Nanobody substitutions against a GIY-YIG nuclease family protein

The starting design is a 124-residue nanobody with no reliably modelled position on its target, a GIY-YIG nuclease family protein from Gemmatimonadota. All structures and outcomes here are computed predictions, not measurements. Residues are numbered sequentially along each chain, without an antibody scheme.

Target: MNKRELVRAYKESARPMGIFRVHNTANGRSLVGRSVDLPSILNRMRTQLKFGGHPNRELQREWNALGPDVFAFEVLDTLTPPDDSPGYDPADDLRTLEAMWMERLEPFDERGYHKRPASP

Starting nanobody: QVQLVESVGGLVQPGDSLRLSCAASGPNFNSYALAWFRQVPGKEREFVSHIFSDGDANYADSVEGRFTISRDSAKRTVYLQMNTLAPEDTAAYYCAAIYFSGEFSPSDNPEISWGQGTLVTVSS

Backbone model:
């Protein structure tokens, strides 16, 4: 199967949801997020960074300065809908899963691209 | 494989507005970043704008505030509204669908499906 056939088959496959990371392997900094469509959000992040439109300005700045080869686009975790749940809304479960990864990675300041949240 | 067909461009006066549309066909329309690029003969094709399935959009500095990208998922169409056109906006405009490979590869070479291009001329 040639590259075009492989890309088409991938684009037609199931769309897992979960938690992703953009990881600057040169300095260890991370941007973490959640998505109901992980292939789409990772494509979005790469498109934004490639063409200079990423909303996280510090990430975009470091991308421009260091080049794309030091960055990794990763799926950290996936969320599988419960069986027999036709009205399932993943939003709360994704927020909970994202919070667990934010706590684990603490991607703030020198560790990442997120702003530290205001104190509860 | 996505295929893209742009509307007919045009000849306009400085300060005029023009709207381009681009019909997309093919599977997984919502998985792509949809974009507009433009090219002046003899120069490299330059990014104008992109939009994602949720409507989030970004623009090159040279067009921000004057151009608006939008999409209609039901019609599988992306639009570029170009306001306050100036002679430097004269170019062939290309609709594009942008996709980085699906194994989350670190490759920085996206697969891009291009439209045929349409000429917009802003007279001086």
């Amino acid at each position: 199967m040639n590259k075009r056939e492989l890309v088409r088959a991938y684009k037609e496959s199931a769309r897992p949801m979960g938690i992703f990371r953009v990881h600057n392997t040169a300095n260890g900094r991370s941007l973490v997020g959640r998505s109901v469509d992980l292939p789409s959000i990772l494509n979005r992040m790469r498109t934004q960074l490639k063409f200079g439109g990423h909303p996280n300005r510090e990430l975009q700045r470091e991308w421009n300065a260091l080049g794309p080869d030091v960055f990794a686009f990763e799926v950290l975790d996936t969320l599988t809908p419960p069986d027999d749940s036709p009205g399932y809304d993943p939003a709360d479960d994704l927020r909970t899963l994202e919070a667990m990864w934010m706590e684990r990675l603490e991607p703030f300041d020198e560790r990442g691209y997120h702003k530290r949240p205001a104190s509860p | 494989q996505v295929q893209l067909v742009e509307s007919v461009g045009g000849l306009v006066q400085p300060g005029d507005s023009l709207r381009l549309s681009c019909a997309a066909s093919g599977p997984n329309f919502n998985s792509y970043a949809l974009a507009w690029f433009r090219q002046v003969p003899g120069k490299e094709r330059e990014f104008v704008s992109h939009i994602f399935s949720d409507g989030d959009a970004n623009y090159a500095d040279s067009v921000e505030g004057r151009f608006t990208i939008s999409r209609d998922s039901a019609k599988r169409t992306v639009y570029l509204q170009m306001n306050t056109l100036a002679p430097e906006d004269t170019a062939a405009y290309y609709c594009a669908a942008i996709y980085f490979s699906g194994e989350f590869s670190p490759s920085d070479n996206p697969e891009i499906s291009w439209g045929q291009g349409t000429l917009v001329t802003v007279s001086s």

Each variant is compared with the parent sequence, the best design up to that point. Substitutions are always in the nanobody.

Ser31Glu + Phe52Lys ranks lower than the parent sequence. It puts an acid in CDR1 and trades a CDR2 aromatic ring for a flexible positive charge. Neither design docks convincingly, so contacts cannot explain the drop.

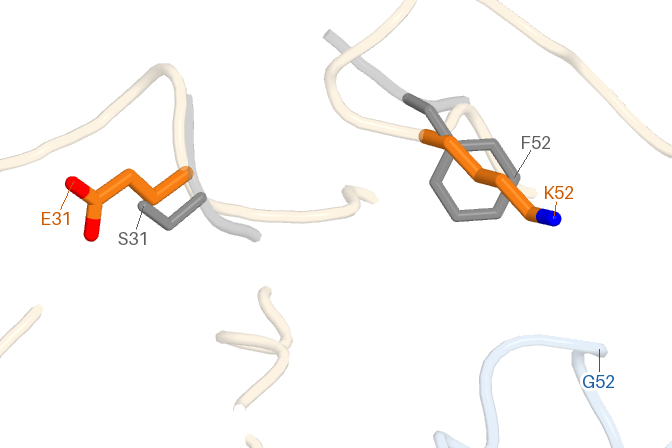
Ser31Glu + Phe52Lys near target Gly52, designs superimposed, with old side chains gray, new ones orange and target residues blue. Throughout, dashed lines are the polar contacts of just the one model drawn; the text follows the consensus of the predictions, so the two can differ.

Asn28Leu + Phe52Ser is predicted to be harmful. CDR1 gains a hydrophobic side chain and the CDR2 ring gives way to a small hydroxyl. The pose stays uncertain, and neither substitution can be blamed alone.

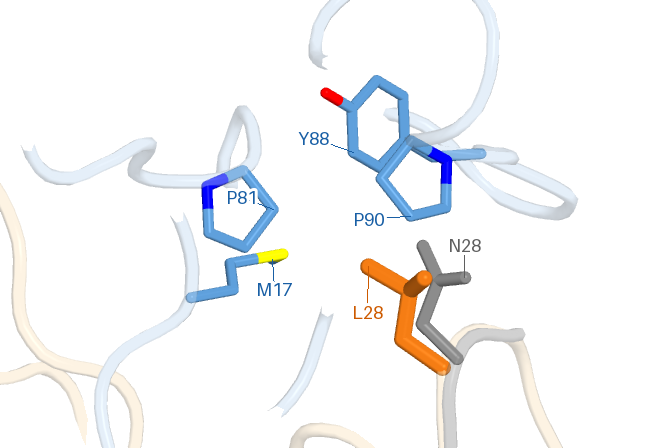
Asn28Leu with target Met17, Pro81, Tyr88 and Pro90, designs superimposed.

Ser31Gln + His50Asn scores below the parent sequence. Amides replace a CDR1 serine and a CDR2 histidine, with no dependable interface from which to read a cause.

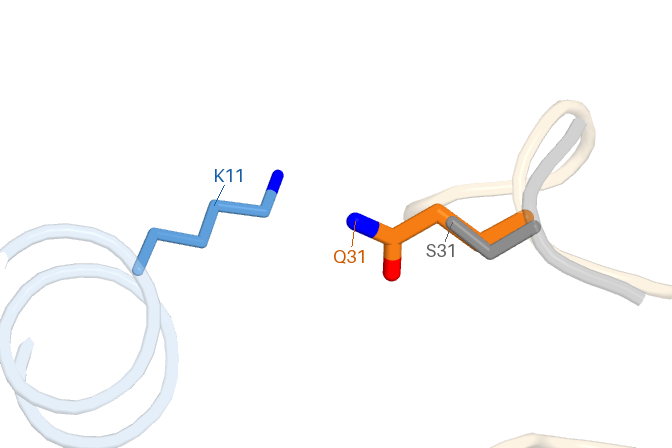
Ser31Gln with target Lys11, designs superimposed.

Gly102Glu is predicted to be harmless, ranking about level. Adding a charged side chain to CDR3 leaves the docking unresolved, and the parent sequence stays.

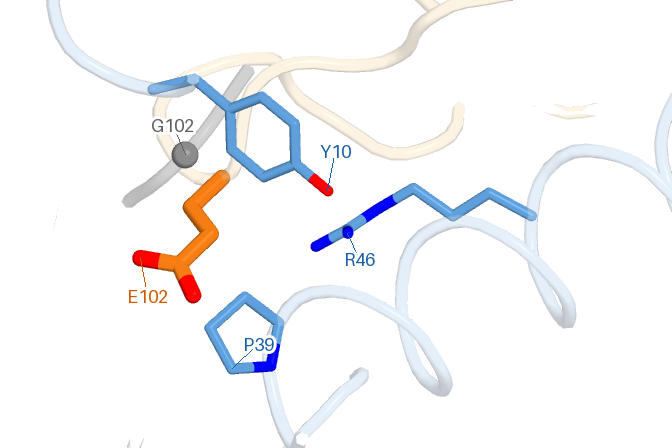
Gly102Glu with target Tyr10, Pro39 and Arg46.

With Asp108Ser, the modelled interface improves. A defined pose appears, in which CDR3's Ser108 hydrogen-bonds to the target's helical Arg46 through both backbone and side chain. An aspartate might seem the natural partner for arginine, but the small neutral hydroxyl may fit the local geometry better. Ser108 is carried forward.

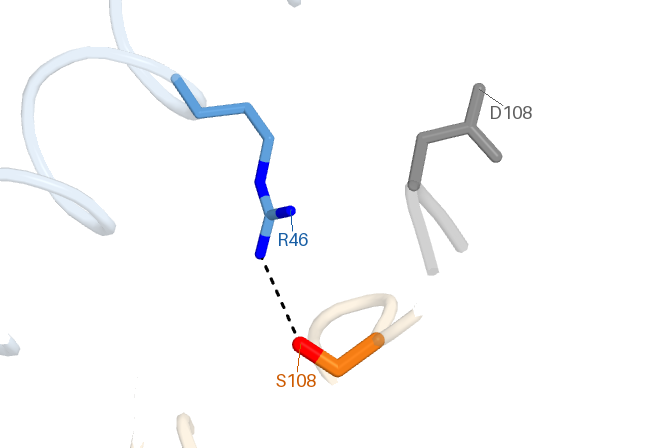
Asp108Ser with target Arg46, designs superimposed.

Phe52Tyr + Pro106Arg ranks far lower. In the parent sequence, nanobody Phe52 rests against target Arg44 and Gln48, and the backbone of nanobody Pro106 hydrogen-bonds to target Arg46. The variant has no reliable pose. The added hydroxyl may crowd the site, or the new arginine may loosen CDR3 and repel the target's arginines.

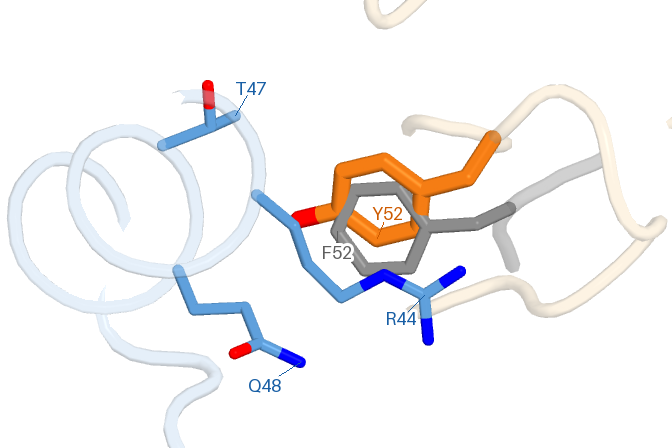
Phe52Tyr with target Arg44, Thr47 and Gln48.

Ser108Pro is predicted to bind worse. The serine's hydrogen bonds to target Arg46 disappear, and the proline finds no lasting contact. The pose shifts, and nanobody Pro106 also loses its backbone bond to Arg46. Proline has neither a hydroxyl nor a backbone NH, and its ring probably reshapes this stretch of CDR3.

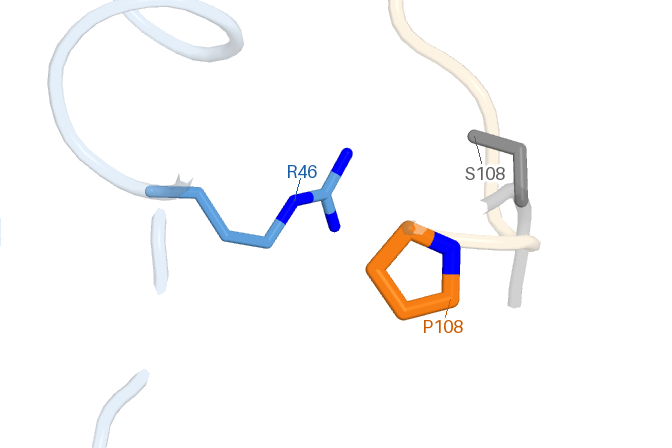
Ser108Pro with target Arg46.

The modelled interface deteriorates sharply with Asp56Ser. The CDR2 aspartate forms a salt bridge with target Arg44, whereas the serine variant no longer settles in place. Serine is shorter and uncharged, and this single substitution suggests that the charge pair helps anchor the nanobody.

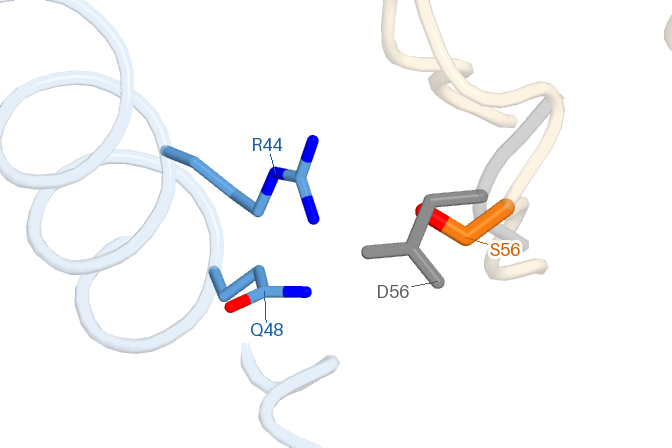
Asp56Ser with target Arg44 and Gln48.

Phe52Leu + Pro106Val scores far below the parent sequence. The ring's packing against target Arg44 and Gln48 and the proline's backbone bond to target Arg46 give way to uncertain docking. Both replacements are hydrophobic, so the flat ring, the proline's constraint on the loop, or both may matter more than hydrophobicity alone.

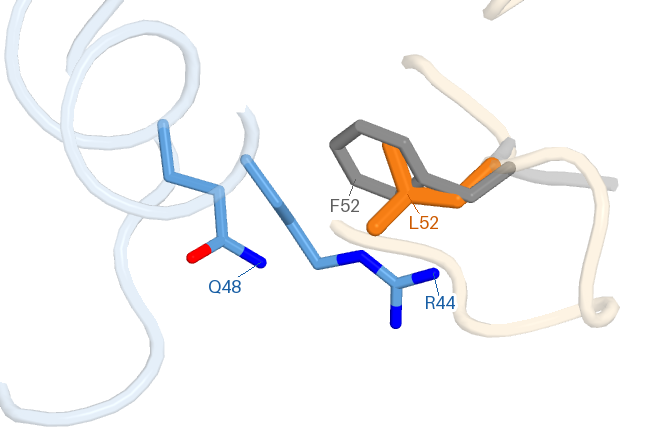
Phe52Leu with target Arg44 and Gln48, designs superimposed.

Asp54Ala + Asn58Ile is predicted to be very harmful. In the parent's CDR2, Asp54 forms a salt bridge with target Arg44, while Asn58 hydrogen-bonds to target Gln48 and lies against it and target Gly53. Nonpolar side chains can supply neither the charge nor that hydrogen bond, which may explain why no clear pose survives. Their separate costs are unknown.

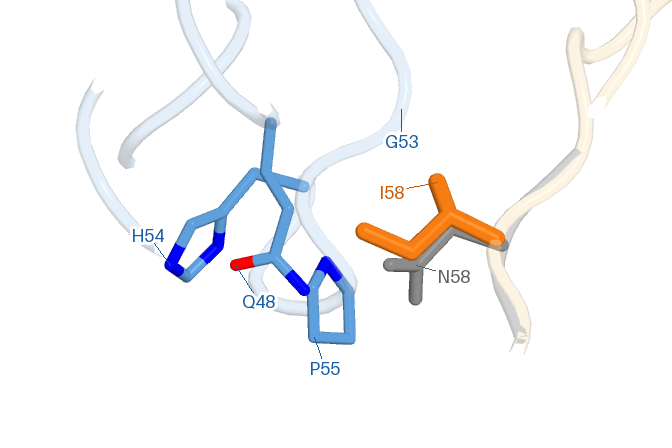
Asn58Ile with target Gln48, Gly53, His54 and Pro55, designs superimposed.

Asp56Glu + Ile98Leu ranks higher. Nanobody Glu56 keeps the salt bridge to target Arg44 and adds a hydrogen bond to target Gln48, plausibly through its longer reach. In CDR3, Ile98 sits against target Phe51, whereas Leu98 only grazes Phe51 and Thr47. The backbone of nanobody Gly102 also gains a hydrogen bond to target Arg15. Neither substitution can take sole credit, and both enter the parent sequence.

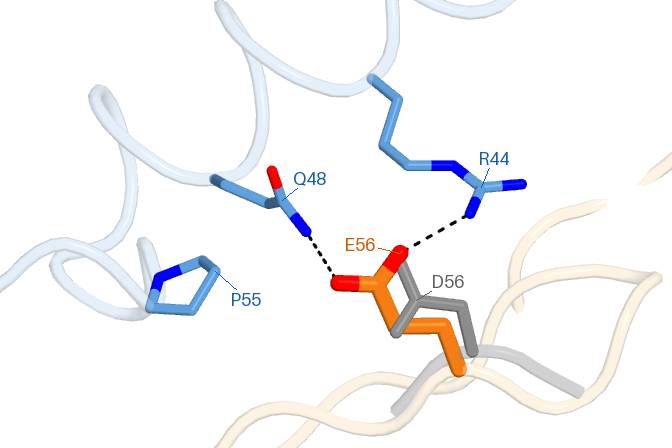
Asp56Glu with target Arg44, Gln48 and Pro55.

Phe104Arg + Ser108Gly is predicted to bind much worse. CDR3's Phe104 nestles among target Pro39, Leu42, Asn43, Arg46 and Phe73, a largely hydrophobic patch where the arginine makes no stable contact. Nanobody Gly108 merely brushes Arg46, without the serine's hydrogen bonds. The pose moves, and the bond from nanobody Gly102 to target Arg15 goes too. Losing the ring and losing the hydroxyl could both contribute.

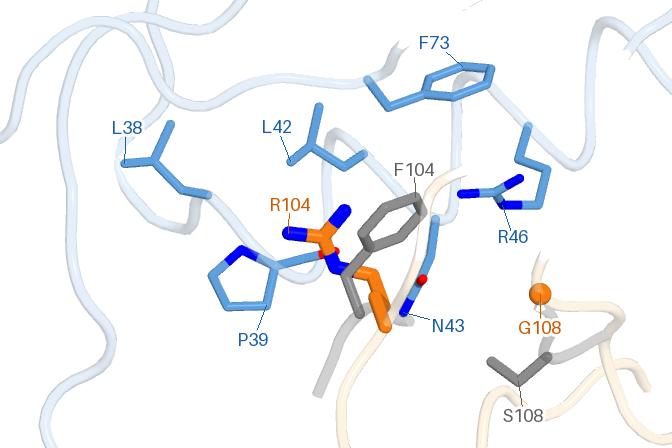
Phe104Arg + Ser108Gly with target Leu38, Pro39, Leu42, Asn43, Arg46 and Phe73.

Leu98Phe + Gly102Ile ranks far below the parent sequence. The leucine's light contact with target Thr47 and Phe51 and the glycine's backbone bond to target Arg15 are replaced by an unresolved pose. Both substitutions add bulk to CDR3, which may crowd the interface or distort the loop. Glutamate is tolerated at position 102 in the undocked starting design, so a strict need for glycine is not established.

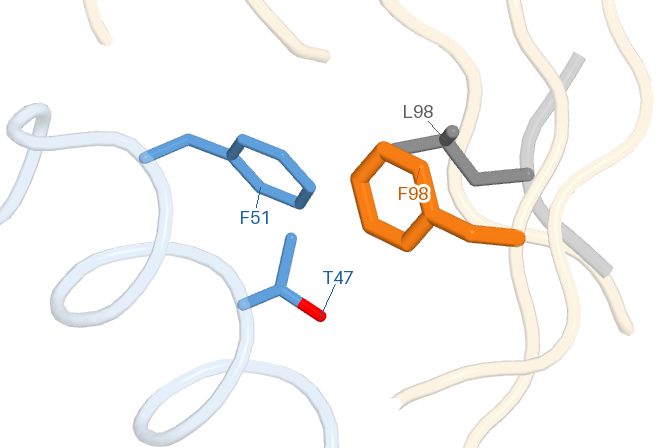
Leu98Phe with target Thr47 and Phe51.

With Pro110Leu, the modelled interface deteriorates badly. The CDR3 proline has only marginal contact with target Thr47, yet the leucine variant cannot be placed reliably. So small a contact does not explain the size of the loss.

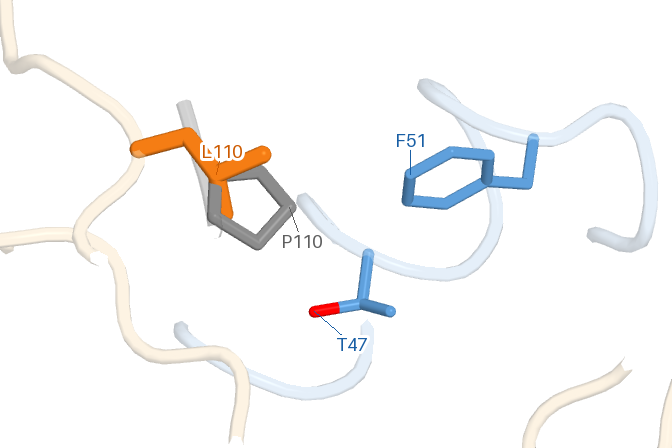
Pro110Leu with target Thr47 and Phe51.

Leu34Met + Pro110Asp is predicted to be helpful. In CDR1, Leu34 has no consistent target contact, while Met34 just reaches target Phe51. Nanobody Asp110 exchanges the proline's faint contact with target Thr47 for a backbone hydrogen bond to target Lys50. Nanobody Ala33 and Ala35 now press against Phe51, and framework Phe47 against target Gly52. In return, nanobody Glu56 and Asn58 lose their hydrogen bonds to target Gln48, and Asn58 its packing there. Given the leucine result, simply removing Pro110 seems insufficient. An acid may suit the vicinity of Lys50, or Met34 may drive the gain. Both are kept.

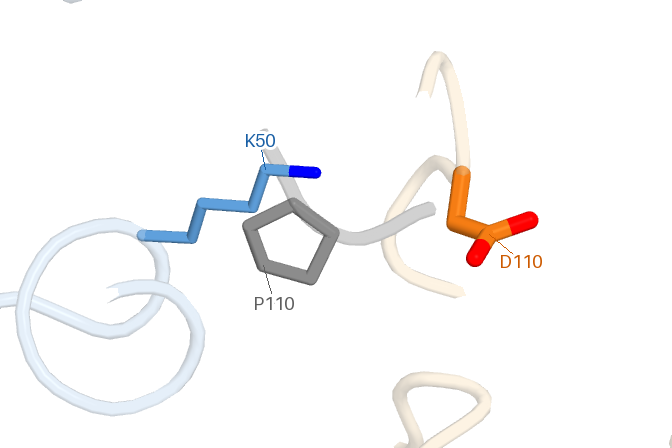
Pro110Asp with target Lys50, designs superimposed.

This variant is the best overall, carrying Leu34Met + Asp56Glu + Ile98Leu + Asp108Ser + Pro110Asp. It ranks far above the starting design and has a confidently predicted interface.

Final nanobody: QVQLVESVGGLVQPGDSLRLSCAASGPNFNSYAMAWFRQVPGKEREFVSHIFSDGEANYADSVEGRFTISRDSAKRTVYLQMNTLAPEDTAAYYCAALYFSGEFSPSSNDEISWGQGTLVTVSS

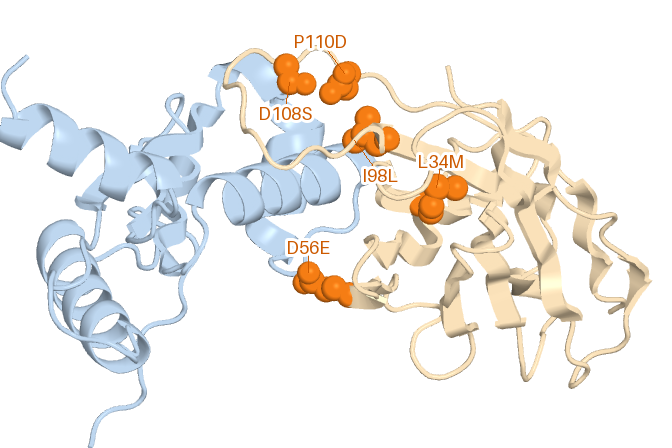
The final complex, with the target pale blue, the nanobody pale orange and side chains that differ from the start as orange spheres.

The predictions favor a binder that covers the target's helical surface from Pro39 to Phe51 and the loop that follows. Target Phe51 wants a mostly nonpolar enclosure, supplied by nanobody Ala33, Ala35, Phe37, Phe47, His50, Leu98 and Ile112. Target Arg44 is best met by acids at nanobody positions 54 and 56, with nanobody Phe52 and Phe100 packed alongside. The patch around target Pro39, Leu42 and Phe73 suits an aromatic ring at nanobody position 104.

Polar contacts complete the modelled site. The backbones of nanobody Ser105 and Asp110 bond to target Arg46 and Lys50 respectively, nanobody Asn58 bonds to the backbone of target Gly53, and framework Asp61 forms a salt bridge with target Arg57. Serine is favored at nanobody position 108, although it is not among the final contacts.

In the nanobody, the predictions argue against removing the charge at 56, placing proline at 108 or placing leucine at 110. From paired substitutions only, they also discourage replacing Phe52, Pro106 or Phe104, making positions 54 and 58 nonpolar, and adding bulk at 98 and 102 together.